# Minibinder design against a Clp protease N-terminal domain-containing protein

The target is a Clp protease N-terminal domain-containing protein from Candidatus Accumulibacter.

Target sequence: MAKGEADALDVILGVAAEEAVQAGYTQITTAHLLIALSRFSEGQDSNHSVLFDELRGEFAALGINPRSFRRRLRGILGRREVRPGGDRIGRSARCKEVFVAAERAASEARETLTPVWLLRSVFMSLADVAPGAAVEGSEADDIPAEL

Starting binder: MEEERERKERRKRYYEAQLENARTLAPVMEDSYTGEGNPEEFEAYLEHFDRQAEKYERLVEEVEEELEELEE

Predicted complex (target, then binder):
């Protein structure tokens, strides 16, 4: 894994945590992760320029305006009245699953985990489901509750 | 009996989360669309979210029925 890619994911997760805390959430949800990705796509520092360009290109290919996208997400999320219960804020179970799925998908493509892979994973919701692909295994299997 | 109920309640929460994800993302993408991207790719994602929403709505309904039967 390239050093710049690992640093970018840390930056994105930090931005997602900031979004969640500012909105009064106790966990980083996949919606907060999407907001952070849209913000990262507009980054300009030289340390991550390739990753910014790749992510920006993905939003452009979809025809999605990153500012409108995150504004809409913030509106849907709203503000919670409950402050985080402790000093620590972690990823929701769903958000953790998204990272695992993204890493698996990138590995299957013989790539490292990048912000673009993370974006794709959030849109697919389930790592094993892609447009047009059949889901293997049963959805009726025992599924853990969110943490 | 209580173990079975807990398992079904966990599945229900999972299905509801997936339904919410699909229902949240589709209108967000539609509202954010500029018309300048690749329309086939954009439409494929909207179709994906529609299929996911239909799938998980059915799954929620099914598990709710199973839970009601356990209460009887």
């Amino acid at each position: 894994m390239a050093k710049g890619e690992a640093d970018a994911l840390d930056v994105i997760l930090g931005v997602a945590a900031e979004e969640a805390v500012q909105a009064g959430y106790t966990q980083i949800t996949t919606a907060h992760l999407l907001i952070a990705l849209s913000r990262f796509s507009e980054g300009q520092d030289s340390n991550h320029s390739v990753l910014f360009d790749e992510l920006r290109g993905e939003f452009a290919a979809l025809g999605i305006n990153p500012r409108s996208f995150r504004r809409r997400l913030r509106g849907i999320l709203g503000r919670r009245e409950v402050r985080p219960g402790g000093d620590r804020i972690g990823r929701s179970a769903r958000c953790k699953e998204v990272f695992v799925a993204a890493e698996r998908a990138a590995s299957e493509a013989r790539e490292t985990l990048t912000p673009v892979w993370l974006l794709r994973s959030v849109f697919m919701s389930l790592a094993d489901v892609a447009p047009g692909a059949a889901v293997e295994g049963s959805e009726a299997d025992d599924i853990p509750a969110e943490l | 009996m209580e173990e079975e109920r807990e398992r079904k309640e966990r599945r229900k929460r999972y299905y509801e989360a997936q339904l919410e994800n699909a229902r949240t993302l589709a209108p967000v993408m539609e509202d954010s669309y500029t018309g300048e991207g690749n329309p086939e790719e954009f439409e494929a994602y909207l179709e994906h979210f529609d299929r996911q929403a239909e799938k998980y709505e059915r799954l929620v309904e099914e598990v709710e029925e199973e839970l009601e039967e356990l209460e009887e």

All structures and changes in binding described here are computational predictions, with nothing measured.

## Q18→S, L25→F, V28→D, R51→A

The variant with Q18→S, L25→F, V28→D and R51→A scores far below the starting design, and has no reliable modelled placement. V28, on the binder's first helix, originally rests against target F69, R72 and L73. Aspartate puts a charge into that largely nonpolar patch, a plausible cost. The other replaced residues have little target contact.

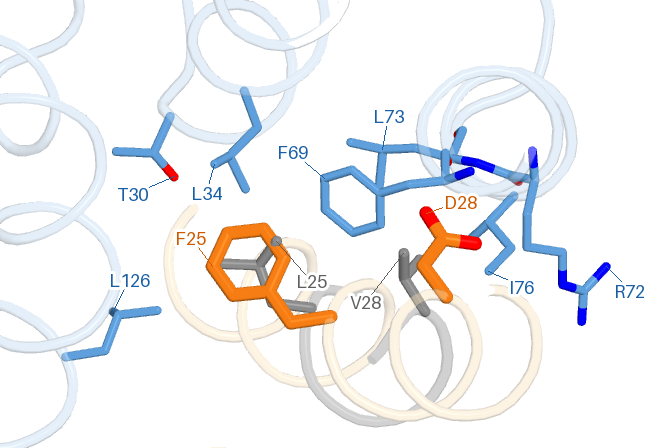
V28→D and L25→F near target F69, R72, L73 and L126, with old side chains gray, new ones orange and target residues blue. Each close-up shows one of several predicted models, with close polar atoms joined by dashes; the discussion ignores those that don't recur across predictions.

## S32→M, Y45→W, R51→K, L59→E

Combining S32→M, Y45→W, R51→K and L59→E ranks far lower than the starting design. The binding mode becomes uncertain. Binder S32 normally sits against target I64, S68 and F69 and shares a backbone hydrogen bond with N65, an approach that may be too close for methionine. On the second helix, tryptophan may likewise crowd the place where Y45 meets target L62, F123 and M124.

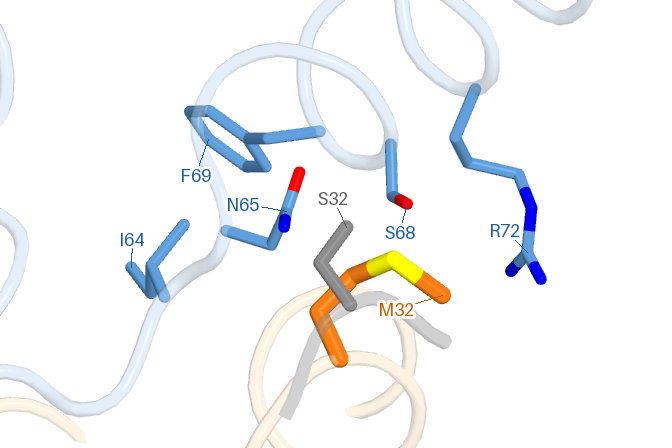
S32→M beside target I64, N65, S68 and F69.

## R11→K, M29→Q, D31→A, F49→M

R11→K, M29→Q, D31→A and F49→M together score far below the starting design, leaving no dependable complex. Glutamine brings a polar amide to where binder M29 meets the hydrophobic target residues I64 and F123. Alanine cannot keep D31's salt bridge to target R72. The changes also disturb F49's contact with target F123 and R11's with target A140, so the cause may be shared.

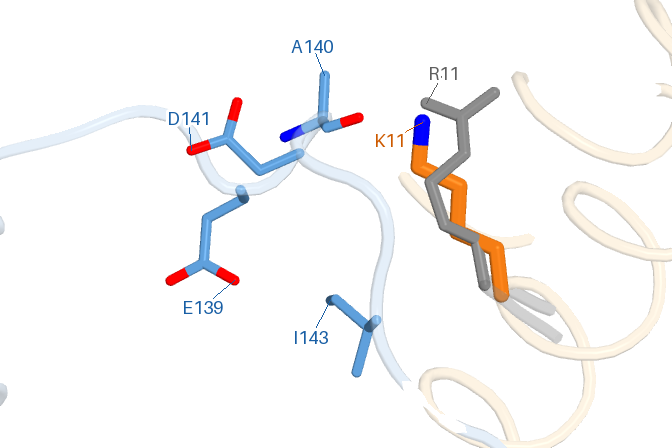
R11→K near target E139, A140 and D141, with the variant overlaid on the earlier design's pose.

## R7→F, M29→F, S32→T, Q52→M

With R7→F, M29→F, S32→T and Q52→M, the variant ranks higher than the starting design and becomes the running best. Binder F29 keeps methionine's contacts with target I64 and F123 and adds F69, suggesting that a ring fills this hydrophobic patch better. T32 stays small and preserves the backbone hydrogen bond to target N65.

On the second helix, M52 reaches target L126, whereas glutamine only grazed V129. Binder A22 and L25 also settle against that leucine, and N21 gains a hydrogen bond to target D128. Position 7 stays clear of the interface. All four changes carry forward, though none can be credited alone.

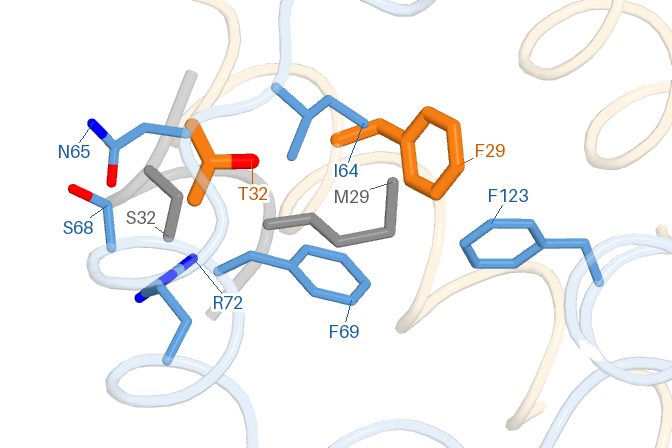
S32→T and M29→F among target I64, N65, S68, F69 and F123.

## N21→W, F29→W, T32→Y, Y45→W

The set N21→W, F29→W, T32→Y and Y45→W ranks far lower than the running best, and its position on the target is unresolved. Binder N21 had been hydrogen bonding to the target loop backbone at A127, V129 and A130, a job suited to a compact amide. Every change here adds bulk at an existing contact, so crowding is a reasonable inference.

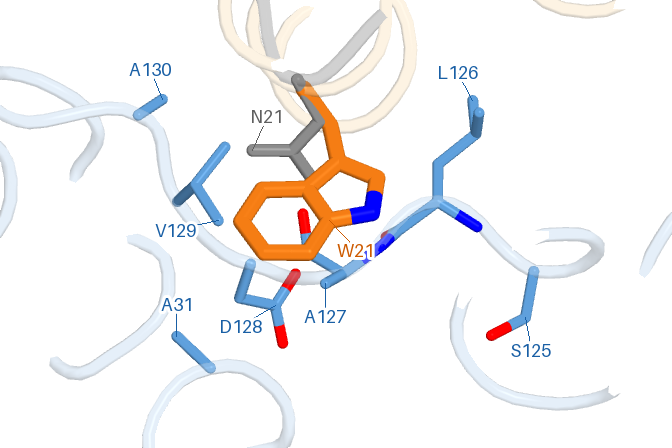
N21→W by target L126 through A130, with the variant superimposed on the earlier design's pose.

## R10→Q, Q18→R, E20→I, Y45→K

R10→Q, Q18→R, E20→I and Y45→K yield a variant that scores far below the running best. No trustworthy arrangement emerges. Binder Q18 had hydrogen bonded to target R94 and the backbone of S125, and arginine there could repel R94. Lysine at binder position 45 replaces a ring lying against target L62 and F123 with a flexible, charged chain.

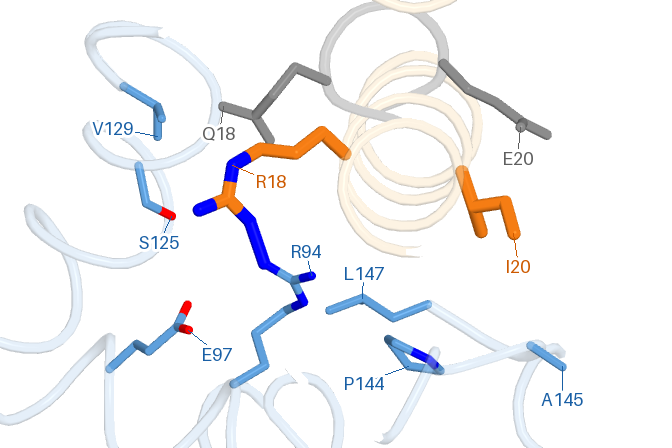
Q18→R and E20→I, shown with target R94, S125 and V129.

## K8→L, N38→I, E41→L, H48→F

The variant carrying K8→L, N38→I, E41→L and H48→F scores far above the running best and replaces it. In the binder's connecting loop, I38 retains the backbone hydrogen bond to target A61 and adds nonpolar contact with it. L41 covers target A61 and L62, where glutamate had brought a negative charge to L62. F48 gives up histidine's hydrogen bond to the target M124 backbone, but stays against M124 and reaches P144 and L147.

Better hydrophobic coverage probably explains the gain, although the changes are not separated. L8 makes no lasting target contact. Elsewhere, binder R10 gains a salt bridge to target E139, while the hydrogen bonds to target R94 and D128 disappear. All four changes are kept.

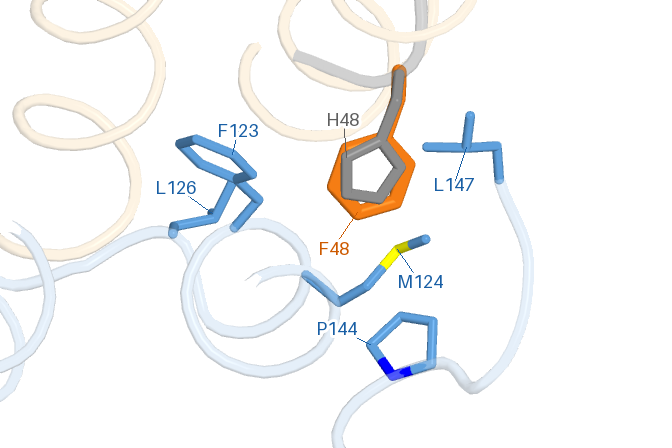
H48→F with target F123, M124, P144 and L147.

## R10→K, Y14→F, L25→M, F29→L

Making R10→K, Y14→F, L25→M and F29→L drops the design far below the running best. The binder shifts, and K10 does not reproduce the salt bridge to target E139. Y14 had lain against target E139 and A140 and hydrogen bonded to the D141 backbone, whereas F14, lacking the hydroxyl, only brushes P144. Binder L29 loses target F69. M25 picks that residue up, but leaves target L126 and V129, so even conservative changes rearrange this interface.

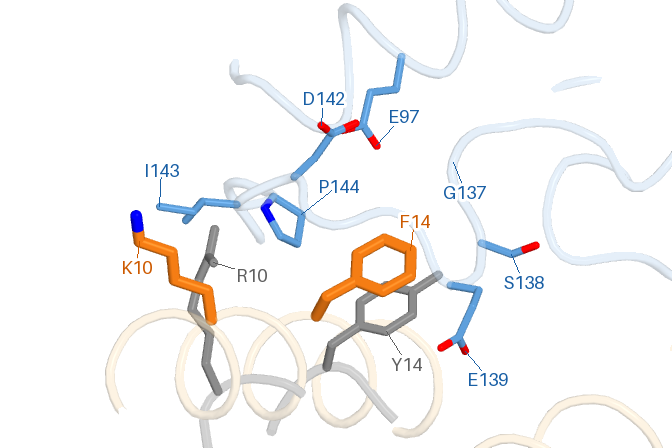
Y14→F and R10→K near target E139, D142 and P144.

## R10→N, N21→L, E36→K, Y56→H

R10→N, N21→L, E36→K and Y56→H rank far lower as a group than the running best. The binder moves and loses its salt bridge to target E139. L21 still touches target L126, but its side chain cannot hydrogen bond to the loop backbone as asparagine did. H56 loses tyrosine's hydrogen bond to target D141 and only skims L126. These polar losses seem to outweigh the new nonpolar contacts elsewhere.

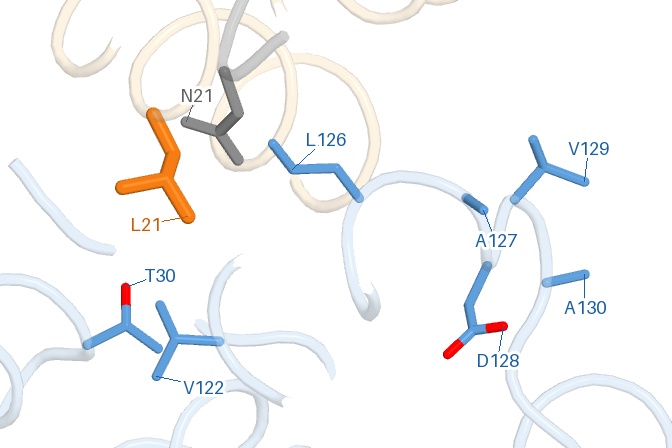
N21→L beside target L126, A127, D128, V129 and A130.

## E20→D, P27→S, I38→N, L41→A

With E20→D, P27→S, I38→N and L41→A, the design scores far below the running best. Binder N38 keeps the backbone hydrogen bond to target A61 without isoleucine's nonpolar contact, and A41 hardly reaches target A61 and L62. This supports the idea that covering that patch matters. However, the shorter D20 also withdraws from target A130 and P131, and binder R10 loses its salt bridge.

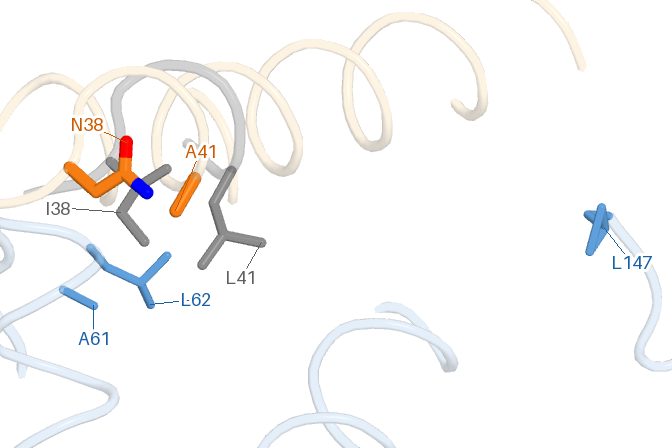
L41→A and I38→N next to target A61 and L62.

## Y14→R, F29→K, Y33→V, I38→A

The combination of Y14→R, F29→K, Y33→V and I38→A ranks far lower than the running best, with no credible docking. Lysine at binder position 29 would bury a charge among target I64, F69 and F123. Arginine removes the ring lying along target E139 and A140, and the smaller loop residues probably cover less of target G63 and A61.

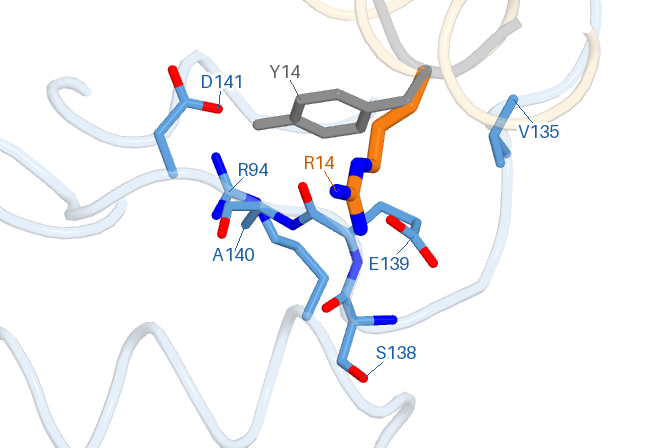
Y14→R near target E139, A140 and D141, with the variant placed on the earlier design's pose.

## Y14→L, Q18→G, G35→S, Y45→M

Y14→L, Q18→G, G35→S and Y45→M put the variant far below the running best. The model cannot place it with confidence. Leucine has no hydroxyl to offer the target D141 backbone, and glycine removes Q18's side chain from target S125 and L126 while possibly loosening the helix. Methionine is hydrophobic, but may not span target L62, F123 and L147 as binder Y45 does.

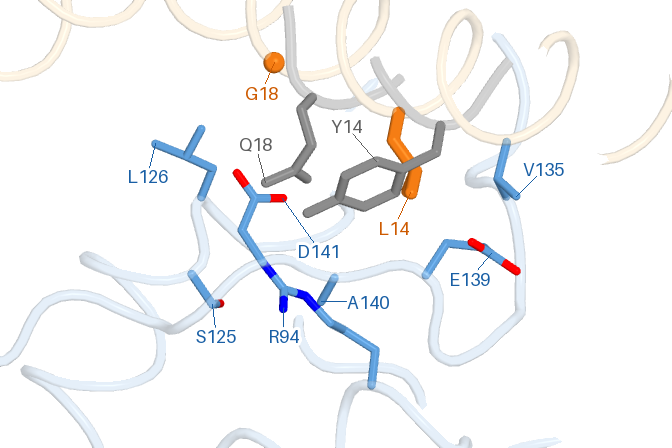
Y14→L and Q18→G near target S125, L126, E139 and D141, with the variant overlaid on the earlier design's pose.

## Y14→S, A17→M, A22→F, F48→L

A variant with Y14→S, A17→M, A22→F and F48→L scores far below the running best. In the shifted complex, binder S14 loses tyrosine's hold on target E139 through D141. L48 only grazes target F123 and M124, losing P144 and L147. The added bulk seems to offer little in return: M17 reaches target A145, but F22 makes weaker contact with target L126 than alanine did.

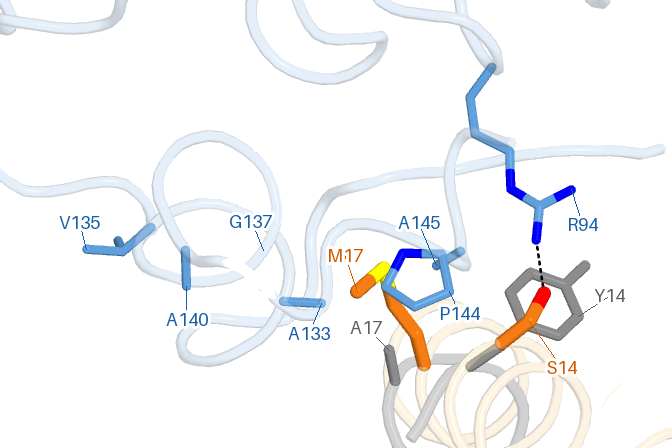
Y14→S and A17→M with target V135, A140, P144 and A145.

## Q18→E, E20→Q, I38→L, A44→G

Q18→E, E20→Q, I38→L and A44→G rank far lower than the running best, and the complex is poorly defined. Glutamate cannot donate a hydrogen bond to the target S125 backbone as binder Q18 can, and glycine may destabilize the second helix. The earlier contacts do not clearly explain so large a fall from such mild changes.

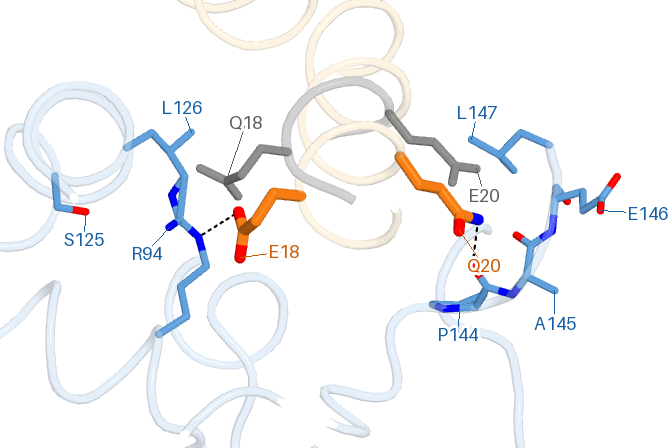
Q18→E and E20→Q, shown with target R94, S125 and L126.

## A17→K, E20→D, L41→V, Y45→R

Together, A17→K, E20→D, L41→V and Y45→R score far below the running best. Binder K17 forms a salt bridge with target D128, but also comes close to the positive R94. R45 keeps target L62 and F123 while losing L147, and D20 again pulls back from target A130 and P131. V41 preserves leucine's partners, making it a less likely cause. The salt bridge to target E139 is also lost.

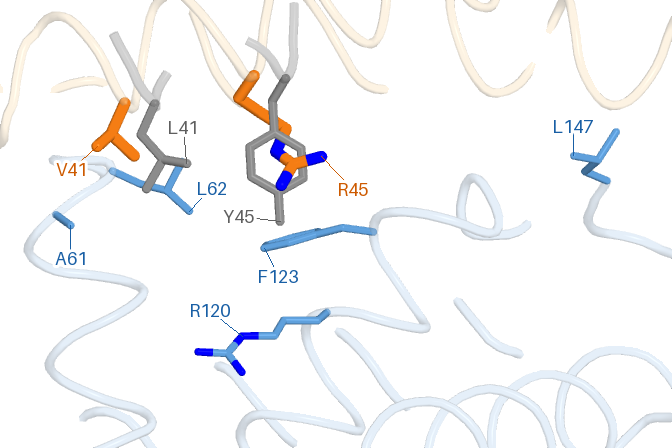
Y45→R and L41→V against target A61, L62, F123 and L147.

## Y33→K, I38→H, K55→Y, Y56→L

The variant with Y33→K, I38→H, K55→Y and Y56→L ranks far lower than the running best, without a convincing bound position. Target D141 had been held by a salt bridge from binder K55 and a hydrogen bond from Y56. Tyrosine lacks the charge for the first, and leucine lacks the hydroxyl for the second. The loop changes also put more polar side chains against target G63 and A61.

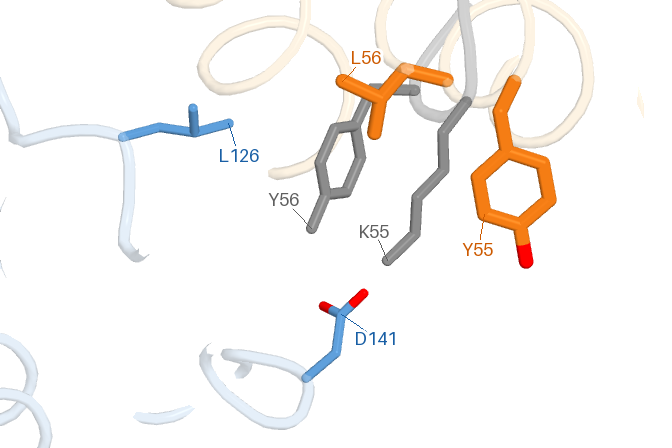
K55→Y and Y56→L near target L126 and D141, with the variant superimposed on the earlier design's pose.

## The final design and what the target favors

The best design overall carries R7→F, K8→L, M29→F, S32→T, N38→I, E41→L, H48→F and Q52→M. It ranks far higher than the starting design, with a confidently predicted interface.

Final binder: MEEEREFLERRKRYYEAQLENARTLAPVFEDTYTGEGIPELFEAYLEFFDRMAEKYERLVEEVEEELEELEE

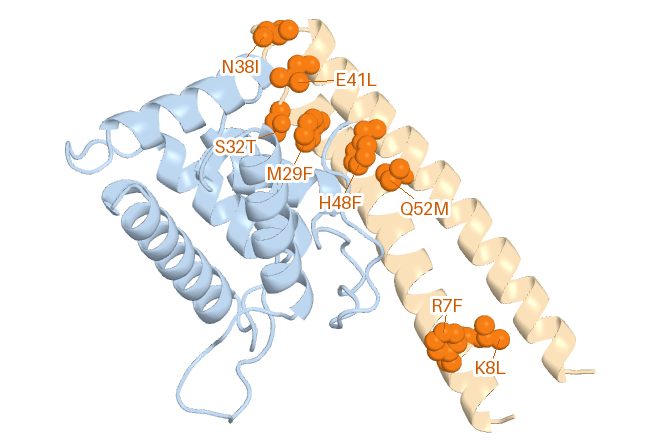
The whole final complex, with the target pale blue, the binder pale orange and side chains that differ from the start as orange spheres.

Since changes always come in groups, preferences at single positions are inferences. The predictions favor fitted hydrophobic side chains along the interface: binder V28 and F29 at target F69, I38 and L41 at target A61, Y45 and F48 toward target L147, and A22, L25 and M52 around target L126. Binder position 32 appears to need a small residue, allowing backbone pairing with target N65.

They also favor keeping specific polar partners. Binder Q18 and N21 hydrogen bond to the target backbone between S125 and A130, while Y14, K55 and Y56 hold target D141. Binder R10 pairs with target E139, and D31 with target R72.

The predictions argue against charges at binder positions 28, 29 and 45, bulky residues at 21 and 32, and smaller side chains at 20 and 48. Replacing either Y14 or Y45 is also best avoided, as every variant that does so scores far below the running best.